# Side-chain substitutions in a minibinder against a Pseudovibrio transglutaminase-like protein

The target was a transglutaminase-like domain-containing protein from Pseudovibrio.

Target sequence: MSTSHIHSNQNPSVALNHFGLETDFSFLGAECQPGEILDYLNPAVQNYVKHTLGREDHSDRSVAVTLYYKIRDGIFYEVFGTDISKDGLKASGIINAGRGFCLHKAILYAACCRAASVPCRVVASKVQNHITTPSLEKLVGGKVFLHWYNEVKVDGQWLKTAPVFNSLLCKLYKIEPLEFDGFSDAVHQPHTKGRSMEYLGEPTRFSNPKHSELVCLVQSQHPLMVTGKGSVPKEREFRAA

Starting binder: MSLINVLRYILQFLDQGDTEMGIAAAKEGIKFPELTPESKEKLRAVYEAFKDPGADPYALAEKLLKEELAKQ

Structure prediction before any mutation:
């Protein structure tokens, strides 16, 4: 069974490639490159992708869909108390923490897809009618939330996808989980019982997201989320203030 | 879905003061087929603690979460 779908670059005794050889980076398109935040040469990301995809051959569609569900359901969704420092927003750091909000999940998804040579972007849009609580509305300053998601390239087409809300969370809030089949955009939660996300305005696309850019955008929209301490305030402490 | 994540949801809802959602998270977590029988028994213990006036479901969930994180 081949391991080539995790771009080990011919993994020829390519254990050296497992240690960060860069011989094939000069041939990658911008949306397949590693970066500061999309640090997929890190062993944590390499191992996460290998474990998720296994030894099976995967089409780009299969990669995009398999990673979607692994991240949607495997990374705990939480806004409060999450790490938004440089290390906490790196894909490797997100794997180690096992938790984050849409920003973390979009970063991890992009890094993992790129590690498997599937082009992927990080994208931000304003959304309305998001899953919310009184504490979250106070934290974000209203009902408009900066939502982070992905565009992934499958069969020459860019598809929007949002591997964000765990299926358990959806069940508990009585909304349908967002499904992604690798053929159509998957960014609109199913419209049932009056709960839906509405995307507003122009998206911001990142081929090579930098920590300072990401935090700056979060801060401009949600100043209470960025305290200068490297994490979003913990809910209990925020409610007491 | 992992035991760690279900325990995190239980604790998160309890931190919010939403005991009903904490109970629901335990109850729904027991149903996940990818959890081992051992993990389901731990969640069942948390679920039963909600029904026992002398028990502390928060302390139990927190203890179990710390134990699971230590295994990683």
């Amino acid at each position: 069974m081949s391991t080539s779908h995790i771009h080990s670059n011919q993994n020829p005794s390519v254990a050296l490639n497992h240690f960060g050889l860069e011989t094939d980076f000069s041939f990658l398109g911008a949306e397949c490159q590693p970066g500061e935040i999309l640090d997929y040469l890190n062993p944590a990301v390499q191992n996460y992708v290998k474990h998720t995809l296994g030894r099976e051959d995967h089409s780009d569609r299969s990669v995009a869909v398999t990673l979607y569900y692994k991240i949607r359901d495997g990374i705990f969704y939480e806004v409060f108390g999450t790490d938004i420092s440089k290390d906490g927003l790196k894909a490797s750091g997100i794997i180690n923490a096992g938790r984050g909000f849409c920003l973390h999940k979009a970063i991890l998804y992009a890094a993992c897809c790129r590690a498997a040579s599937v082009p992927c972007r990080v994208v931000a849009s304003k959304v309305q009618n998001h899953i919310t609580t009184p504490s979250l509305e106070k934290l974000v300053g209203g009902k408009v939330f900066l939502h982070w998601y992905n565009e992934v390239k499958v069969d020459g087409q860019w598809l929007k996808t949002a591997p964000v809300f765990n299926s358990l969370l959806c069940k508990l809030y009585k909304i349908e989980p967002l499904e992604f089949d690798g053929f159509s955009d998957a960014v609109h939660q199913p419209h049932t019982k009056g709960r839906s996300m509405e995307y507003l305005g122009e998206p911001t696309r990142f081929s090579n997201p930098k920590h300072s850019e990401l935090v700056c955008l979060v801060q401009s929209q949600h100043p209470l989320m960025v305290t200068g301490k490297g994490s979003v305030p913990k809910e209990r402490e925020f409610r007491a203030a | 879905m992992s035991l760690i994540n279900v325990l995190r949801y239980i604790l998160q809802f309890l931190d919010q003061g939403d005991t009903e959602m904490g109970i629901a998270a335990a109850k729904e977590g027991i149903k996940f087929p990818e959890l081992t029988p051992e993990s389901k028994e731990k969640l069942r213990a948390v679920y039963e603690a909600f029904k026992d006036p002398g028990a502390d479901p928060y302390a139990l969930a927190e203890k179990l979460l710390k134990e699971e994180l230590a295994k990683q």

All structures and binding effects described here, however plausible, were computed rather than measured.

## 1. Asp15 to Phe

Changing Asp15 to Phe, in the binder's first helix, rendered it less potent in the prediction. The aspartate had formed a salt bridge with the target's Arg236, whereas the phenylalanine found no lasting partner. New contacts elsewhere, including binder Leu11 against target Phe238, apparently did not make up for the lost charge pair.

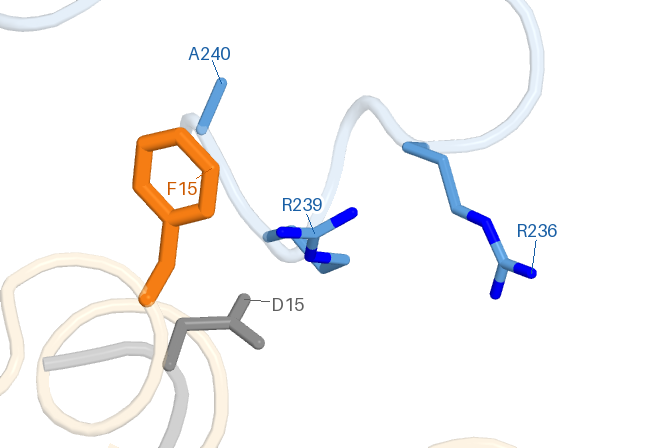
Asp15 to Phe near Arg236 and Arg239, with the old side chain gray, the new one orange and target residues blue. Here and below, any dashes link polar atoms that lie close in one sampled model; the discussion ignores those that don't recur across predictions.

## 2. Met21 to Arg

Binding-wise, the Met21 to Arg variant was predicted to be improved. Methionine, in the second helix, had rested against the target's Leu172 and Tyr173. Arginine kept that packing and added a hydrogen bond to the Leu172 backbone, probably the benefit of a long aliphatic stem ending in a donor. This variant became the baseline.

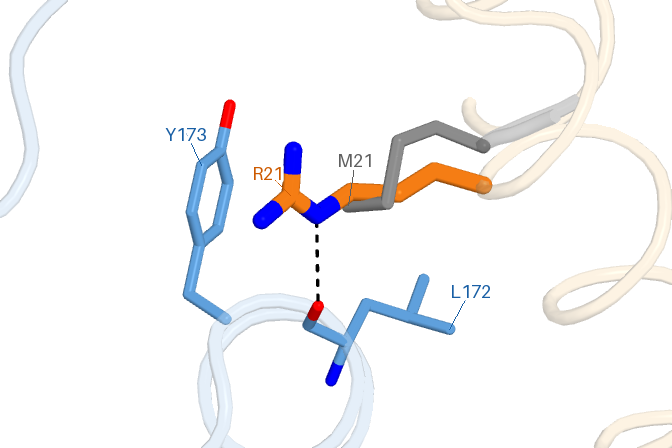
Met21 to Arg beside target Leu172 and Tyr173.

## 3. Gln16 to Glu

What Gln16 to Glu did, basically, was reduce predicted binding. The glutamine, in the first helix, had only grazed the target's Tyr173, Glu235 and Arg239. Glutamate lay against Glu235, where the two negative charges presumably repelled, and binder Gln12 lost its hydrogen bond to target Glu78. The substitution was dropped.

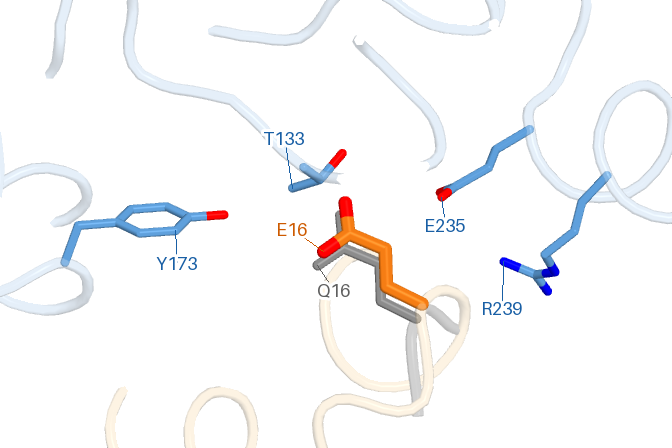
Gln16 to Glu among target Tyr173, Glu235 and Arg239.

## 4. Arg21 to Ser

Computed binding after Arg21 to Ser was much weaker. Serine kept neither the packing against the target's Leu172 and Tyr173 nor the backbone hydrogen bond, and the binder shifted on the target. It was probably too short to span the gap, so arginine stayed.

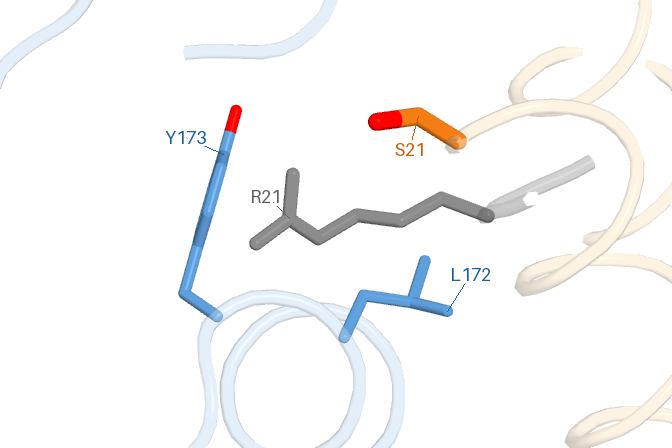
Arg21 to Ser opposite target Leu172 and Tyr173.

## 5. Ala25 to Arg

Ala25 to Arg rendered the modelled binder far less potent. The alanine, in the second helix, had sat against the target's Leu172. With arginine, the complex could not be placed reliably, so its contacts are unknown. A reasonable guess is that this hydrophobic spot had no room for a large charged group.

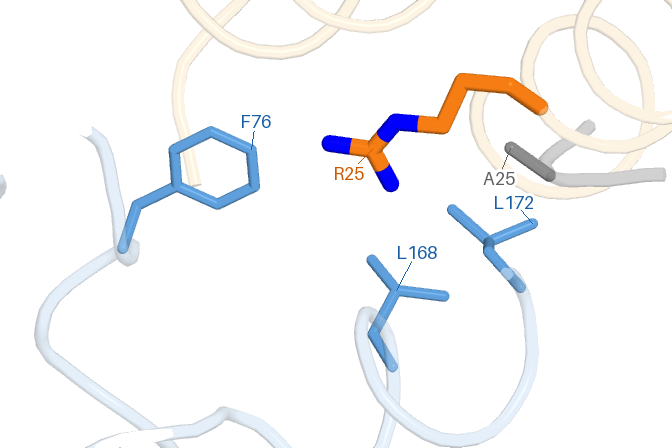
Ala25 to Arg near target Phe76, Leu168 and Leu172.

## 6. Arg8 to Ile

In predicted binding, the Arg8 to Ile variant was severely impaired. Arginine, in the first helix, had lain against the target's Phe76. Isoleucine might seem a fair partner for an aromatic ring, but this variant yielded no trustworthy binding arrangement. Hydrophobicity alone apparently could not replace arginine's reach and flat, charged tip.

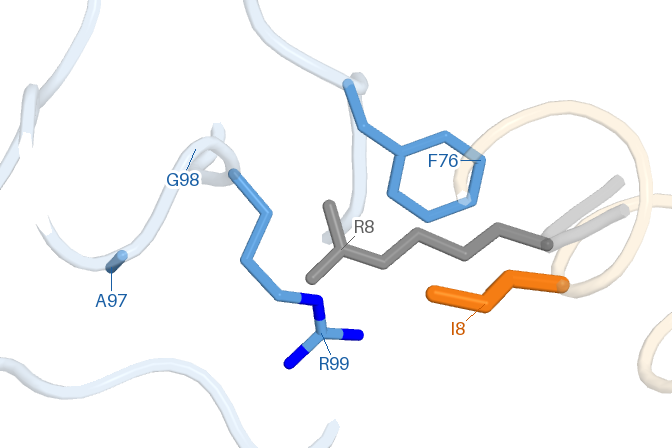
Arg8 to Ile by target Phe76, Ala97, Gly98 and Arg99.

## 7. Phe32 to Thr

The effect of Phe32 to Thr was to boost predicted binding. The phenylalanine, on a binder loop, had touched the target's Leu168, while threonine made no persistent contact. Elsewhere, binder Asp15 recovered the salt bridge to target Arg236 seen in the starting design. The local contacts do not explain the gain, though removing the ring may have let the binder settle differently. The substitution joined Arg21 in the baseline.

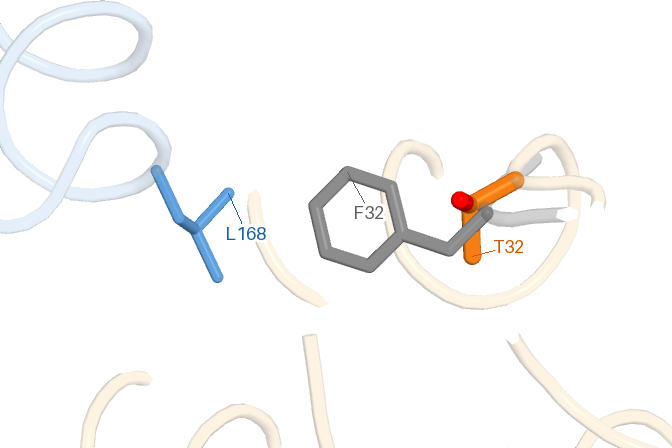
Phe32 to Thr next to target Leu168.

## 8. Arg8 to Gln

Binding after Arg8 to Gln was predicted to be far weaker. In this baseline, arginine both lay on the target's Phe76 and hydrogen-bonded to the Gly98 backbone, despite the nearby positive charge of Arg99. Glutamine kept only the Phe76 contact, and binder Asn5 lost its hold on target Gly74 and Phe76. Removing the like-charge pairing seemingly counted for less than these losses.

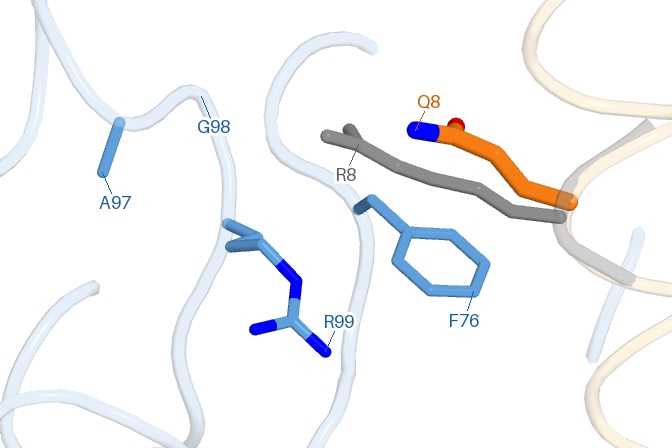
Arg8 to Gln near target Phe76, Gly98 and Arg99.

## 9. Ala59 to Lys

Ala59 to Lys left the binder neither appreciably more nor less potent in the model. Neither side chain at this position in the fourth helix engaged the target consistently, so the added charge presumably had nothing to act on. The baseline kept alanine.

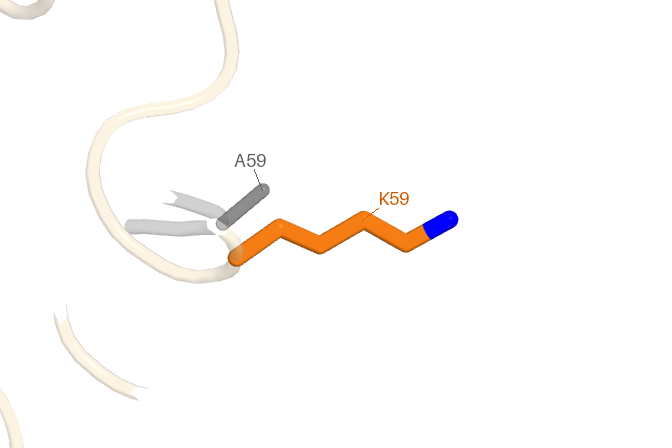
Ala59 to Lys, with no target residue close enough to be drawn.

## 10. Asn5 to Ser

As for binding, the Asn5 to Ser variant was modelled as impaired. Asparagine, early in the first helix, had hydrogen-bonded to the target's Gly74 backbone and leaned on Phe76. The shorter serine merely brushed Phe76, and binder Arg8 lost its bond to target Gly98. Together with the Arg8 to Gln result, this suggested that the binder's Asn5 and Arg8 steadied each other.

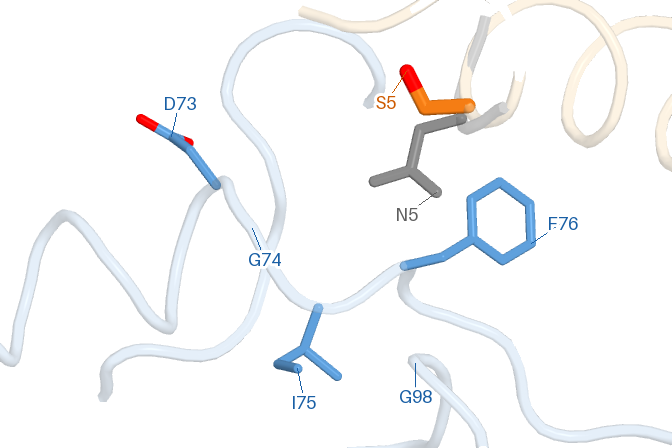
Asn5 to Ser beside target Gly74, Phe76 and Gly98.

## 11. Glu28 to Trp

What Glu28 to Trp did was sharply reduce expected binding. Glutamate, in the second helix, had packed against the target's Leu168 and Lys171 while forming a salt bridge with the lysine. Tryptophan touched the same residues but could not pair with the charge. The lost bridge was the likeliest cause, although the bulky ring may also have contributed.

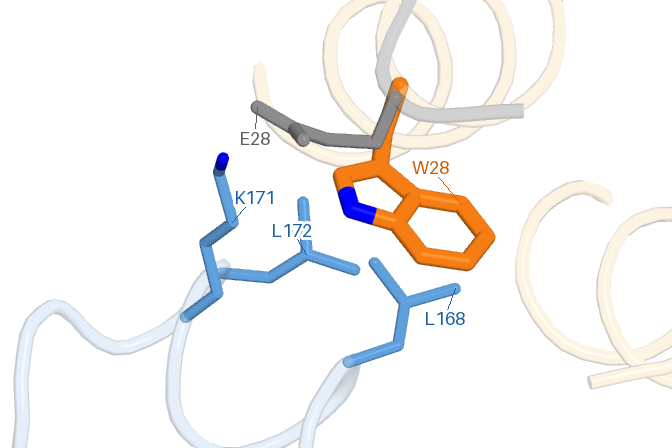
Glu28 to Trp against target Leu168 and Lys171.

## 12. Asp15 to Tyr

Predicted binding after Asp15 to Tyr was weaker. Aspartate had held the target's Arg236 through a salt bridge and Arg239 through a hydrogen bond from its own backbone. Tyrosine traded these for packing on target Pro233 and a hydrogen bond to that residue's backbone. As with phenylalanine, a neutral ring seemed a poor exchange for an acid facing arginines.

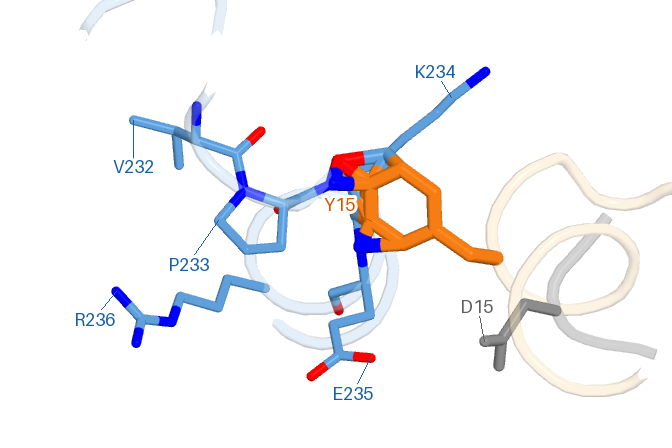
Asp15 to Tyr near target Pro233 and Arg236.

## 13. Tyr9 to Met

Tyr9 to Met rendered the binder more potent in the prediction. Tyrosine, in the first helix, had contacted the target's Phe76, Leu168, Leu169 and Leu172, and had also touched and hydrogen-bonded to Asn166. Methionine gave up Asn166 but kept the hydrophobic partners, which its flexible chain may have fitted more comfortably.

The surroundings adjusted too. Binder Arg8 now lay against target Arg99, binder Lys31 approached the like charge of target Lys171, and binder Gln12 lost its bond to target Glu78. Met9 was carried into the baseline.

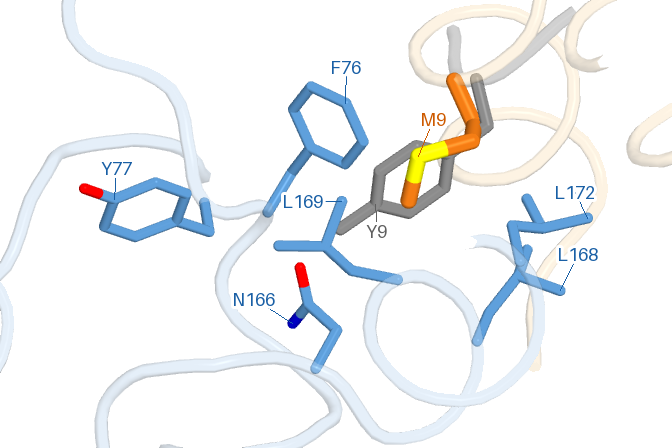
Tyr9 to Met among target Phe76, Asn166, Leu168, Leu169 and Leu172.

## 14. Gln16 to His

Binding-wise, the Gln16 to His variant was computed to be impaired. Where glutamine had only skimmed the surface, histidine packed against the target's Glu235 and hydrogen-bonded to it. However, binder Gln12 lost its bond to the target's Tyr77 backbone, and binder Tyr58 let go of target Arg236. The local gain apparently cost more useful contacts elsewhere.

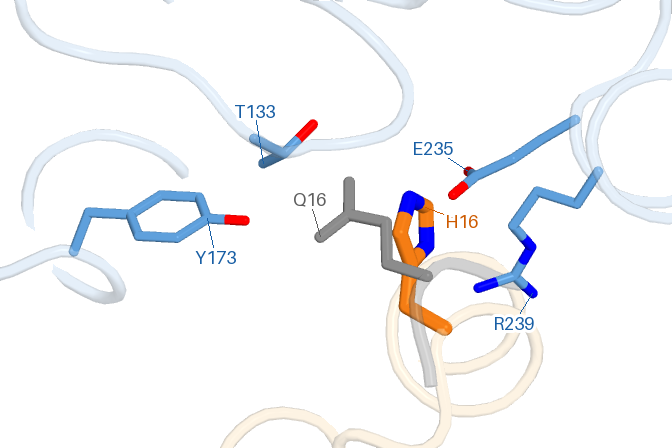
Gln16 to His near target Thr133, Tyr173, Glu235 and Arg239.

## 15. Arg8 to Lys

Arg8 to Lys, basically, cut predicted binding severely. Arginine had been lying against the target's Phe76 and Arg99 and bonding to the backbone of Ala97 and Gly98. Lysine retained only Phe76, and the binder's Asn5 and Gln12 lost their bonds to the target backbone as well. Since the charge was preserved, the site probably depended on the shape and spread of donors in arginine's guanidinium group.

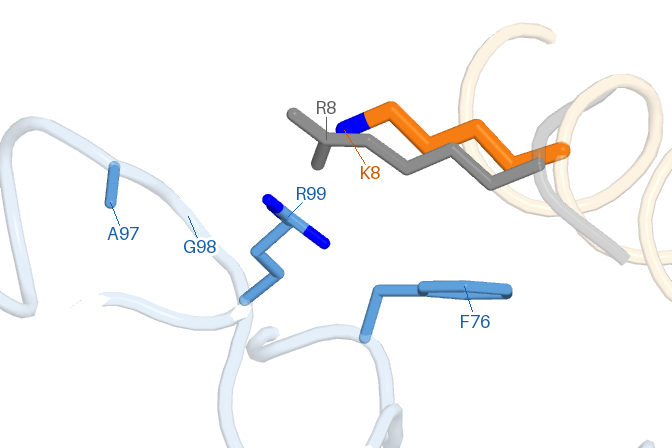
Arg8 to Lys beside target Phe76, Ala97, Gly98 and Arg99.

## 16. Gln16 to Glu

Modelled binding after Gln16 to Glu, now in the baseline carrying Met9 and Thr32, was again weaker. The lightly engaged amide once more became an acid near the target's Glu235. Binder Gln12 and Tyr58 lost their hydrogen bonds to target Tyr77 and Arg236, as they had with histidine. Repulsion may have contributed, but both replacements seemed to unsettle other contacts.

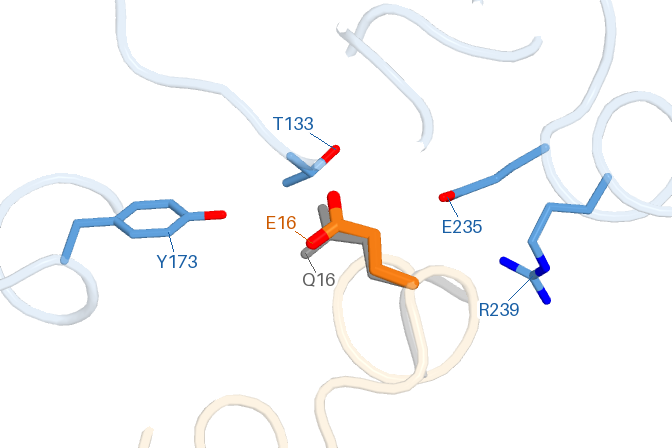
Gln16 to Glu with target Tyr173, Glu235 and Arg239.

## 17. Arg21 to Val

Arg21 to Val made the binder much less potent, as predicted binding went. Valine still touched the target's Leu172, but lost the backbone hydrogen bond and the Tyr173 contact. Binder Phe13 picked up target Leu169, while binder Gln12 released target Tyr77. Like serine, valine appeared to lack the necessary reach.

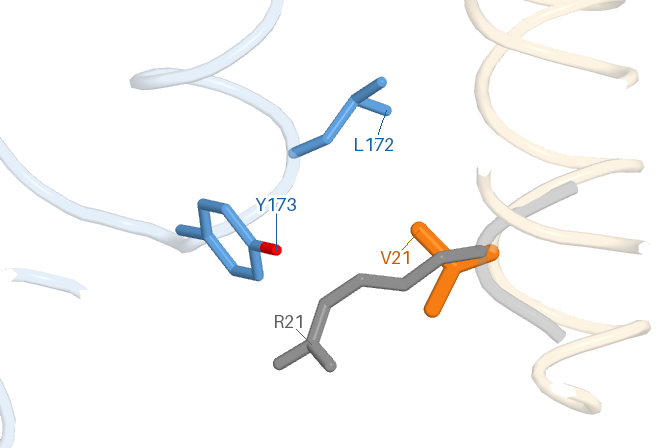
Arg21 to Val facing target Leu172 and Tyr173.

## 18. Gln12 to Glu

The Gln12 to Glu variant was greatly impaired in computed binding. Glutamine, in the first helix, had rested on the target's Phe76 and hydrogen-bonded to the Tyr77 backbone. Glutamate did neither and sat near the target's Glu78. Losing the amide donor while bringing two acids together probably explained the drop, and the baseline stood.

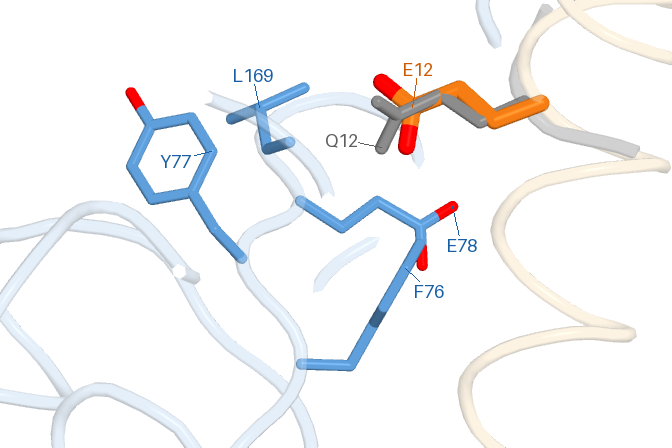
Gln12 to Glu near target Phe76, Tyr77 and Glu78.

## The final design and what the target favored

The best design combined Met21 to Arg, Phe32 to Thr and Tyr9 to Met. It was predicted to bind far better than the starting design, with a confidently modelled interface.

Final binder: MSLINVLRMILQFLDQGDTERGIAAAKEGIKTPELTPESKEKLRAVYEAFKDPGADPYALAEKLLKEELAKQ

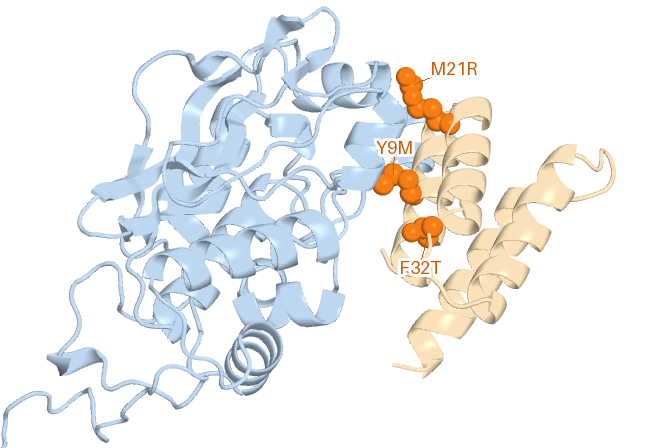
The final complex, with the target pale blue, the binder pale orange and the side chains that differ from the start as orange spheres.

The predictions favored a hydrophobic center on the target's Phe76, Leu168, Leu169, Leu172 and Tyr173. The binder covered it with a flexible methionine at position 9, a small alanine at 25 and the untested Phe13. Position 21 did best with arginine, which could both pack and bond to the target's Leu172 backbone.

Around that center, the models preferred hydrogen bonds to the target's backbone: binder Asn5 to Gly74, Arg8 to Ala97 and Gly98, and Gln12 to Tyr77. They also favored acids at binder positions 15 and 28, facing target Arg236 and Lys171, while binder Tyr58 added a hydrogen bond to Arg236. Threonine suited position 32 better than phenylalanine, and position 59 was indifferent to lysine.

The predictions argued against shortening binder side chains 5 or 21, replacing Arg8 even with lysine, putting arginine at 25, or trading the salt bridges for aromatic rings. They also disfavored histidine at 16, and acids at 12 or 16, beside the target's Glu78 and Glu235.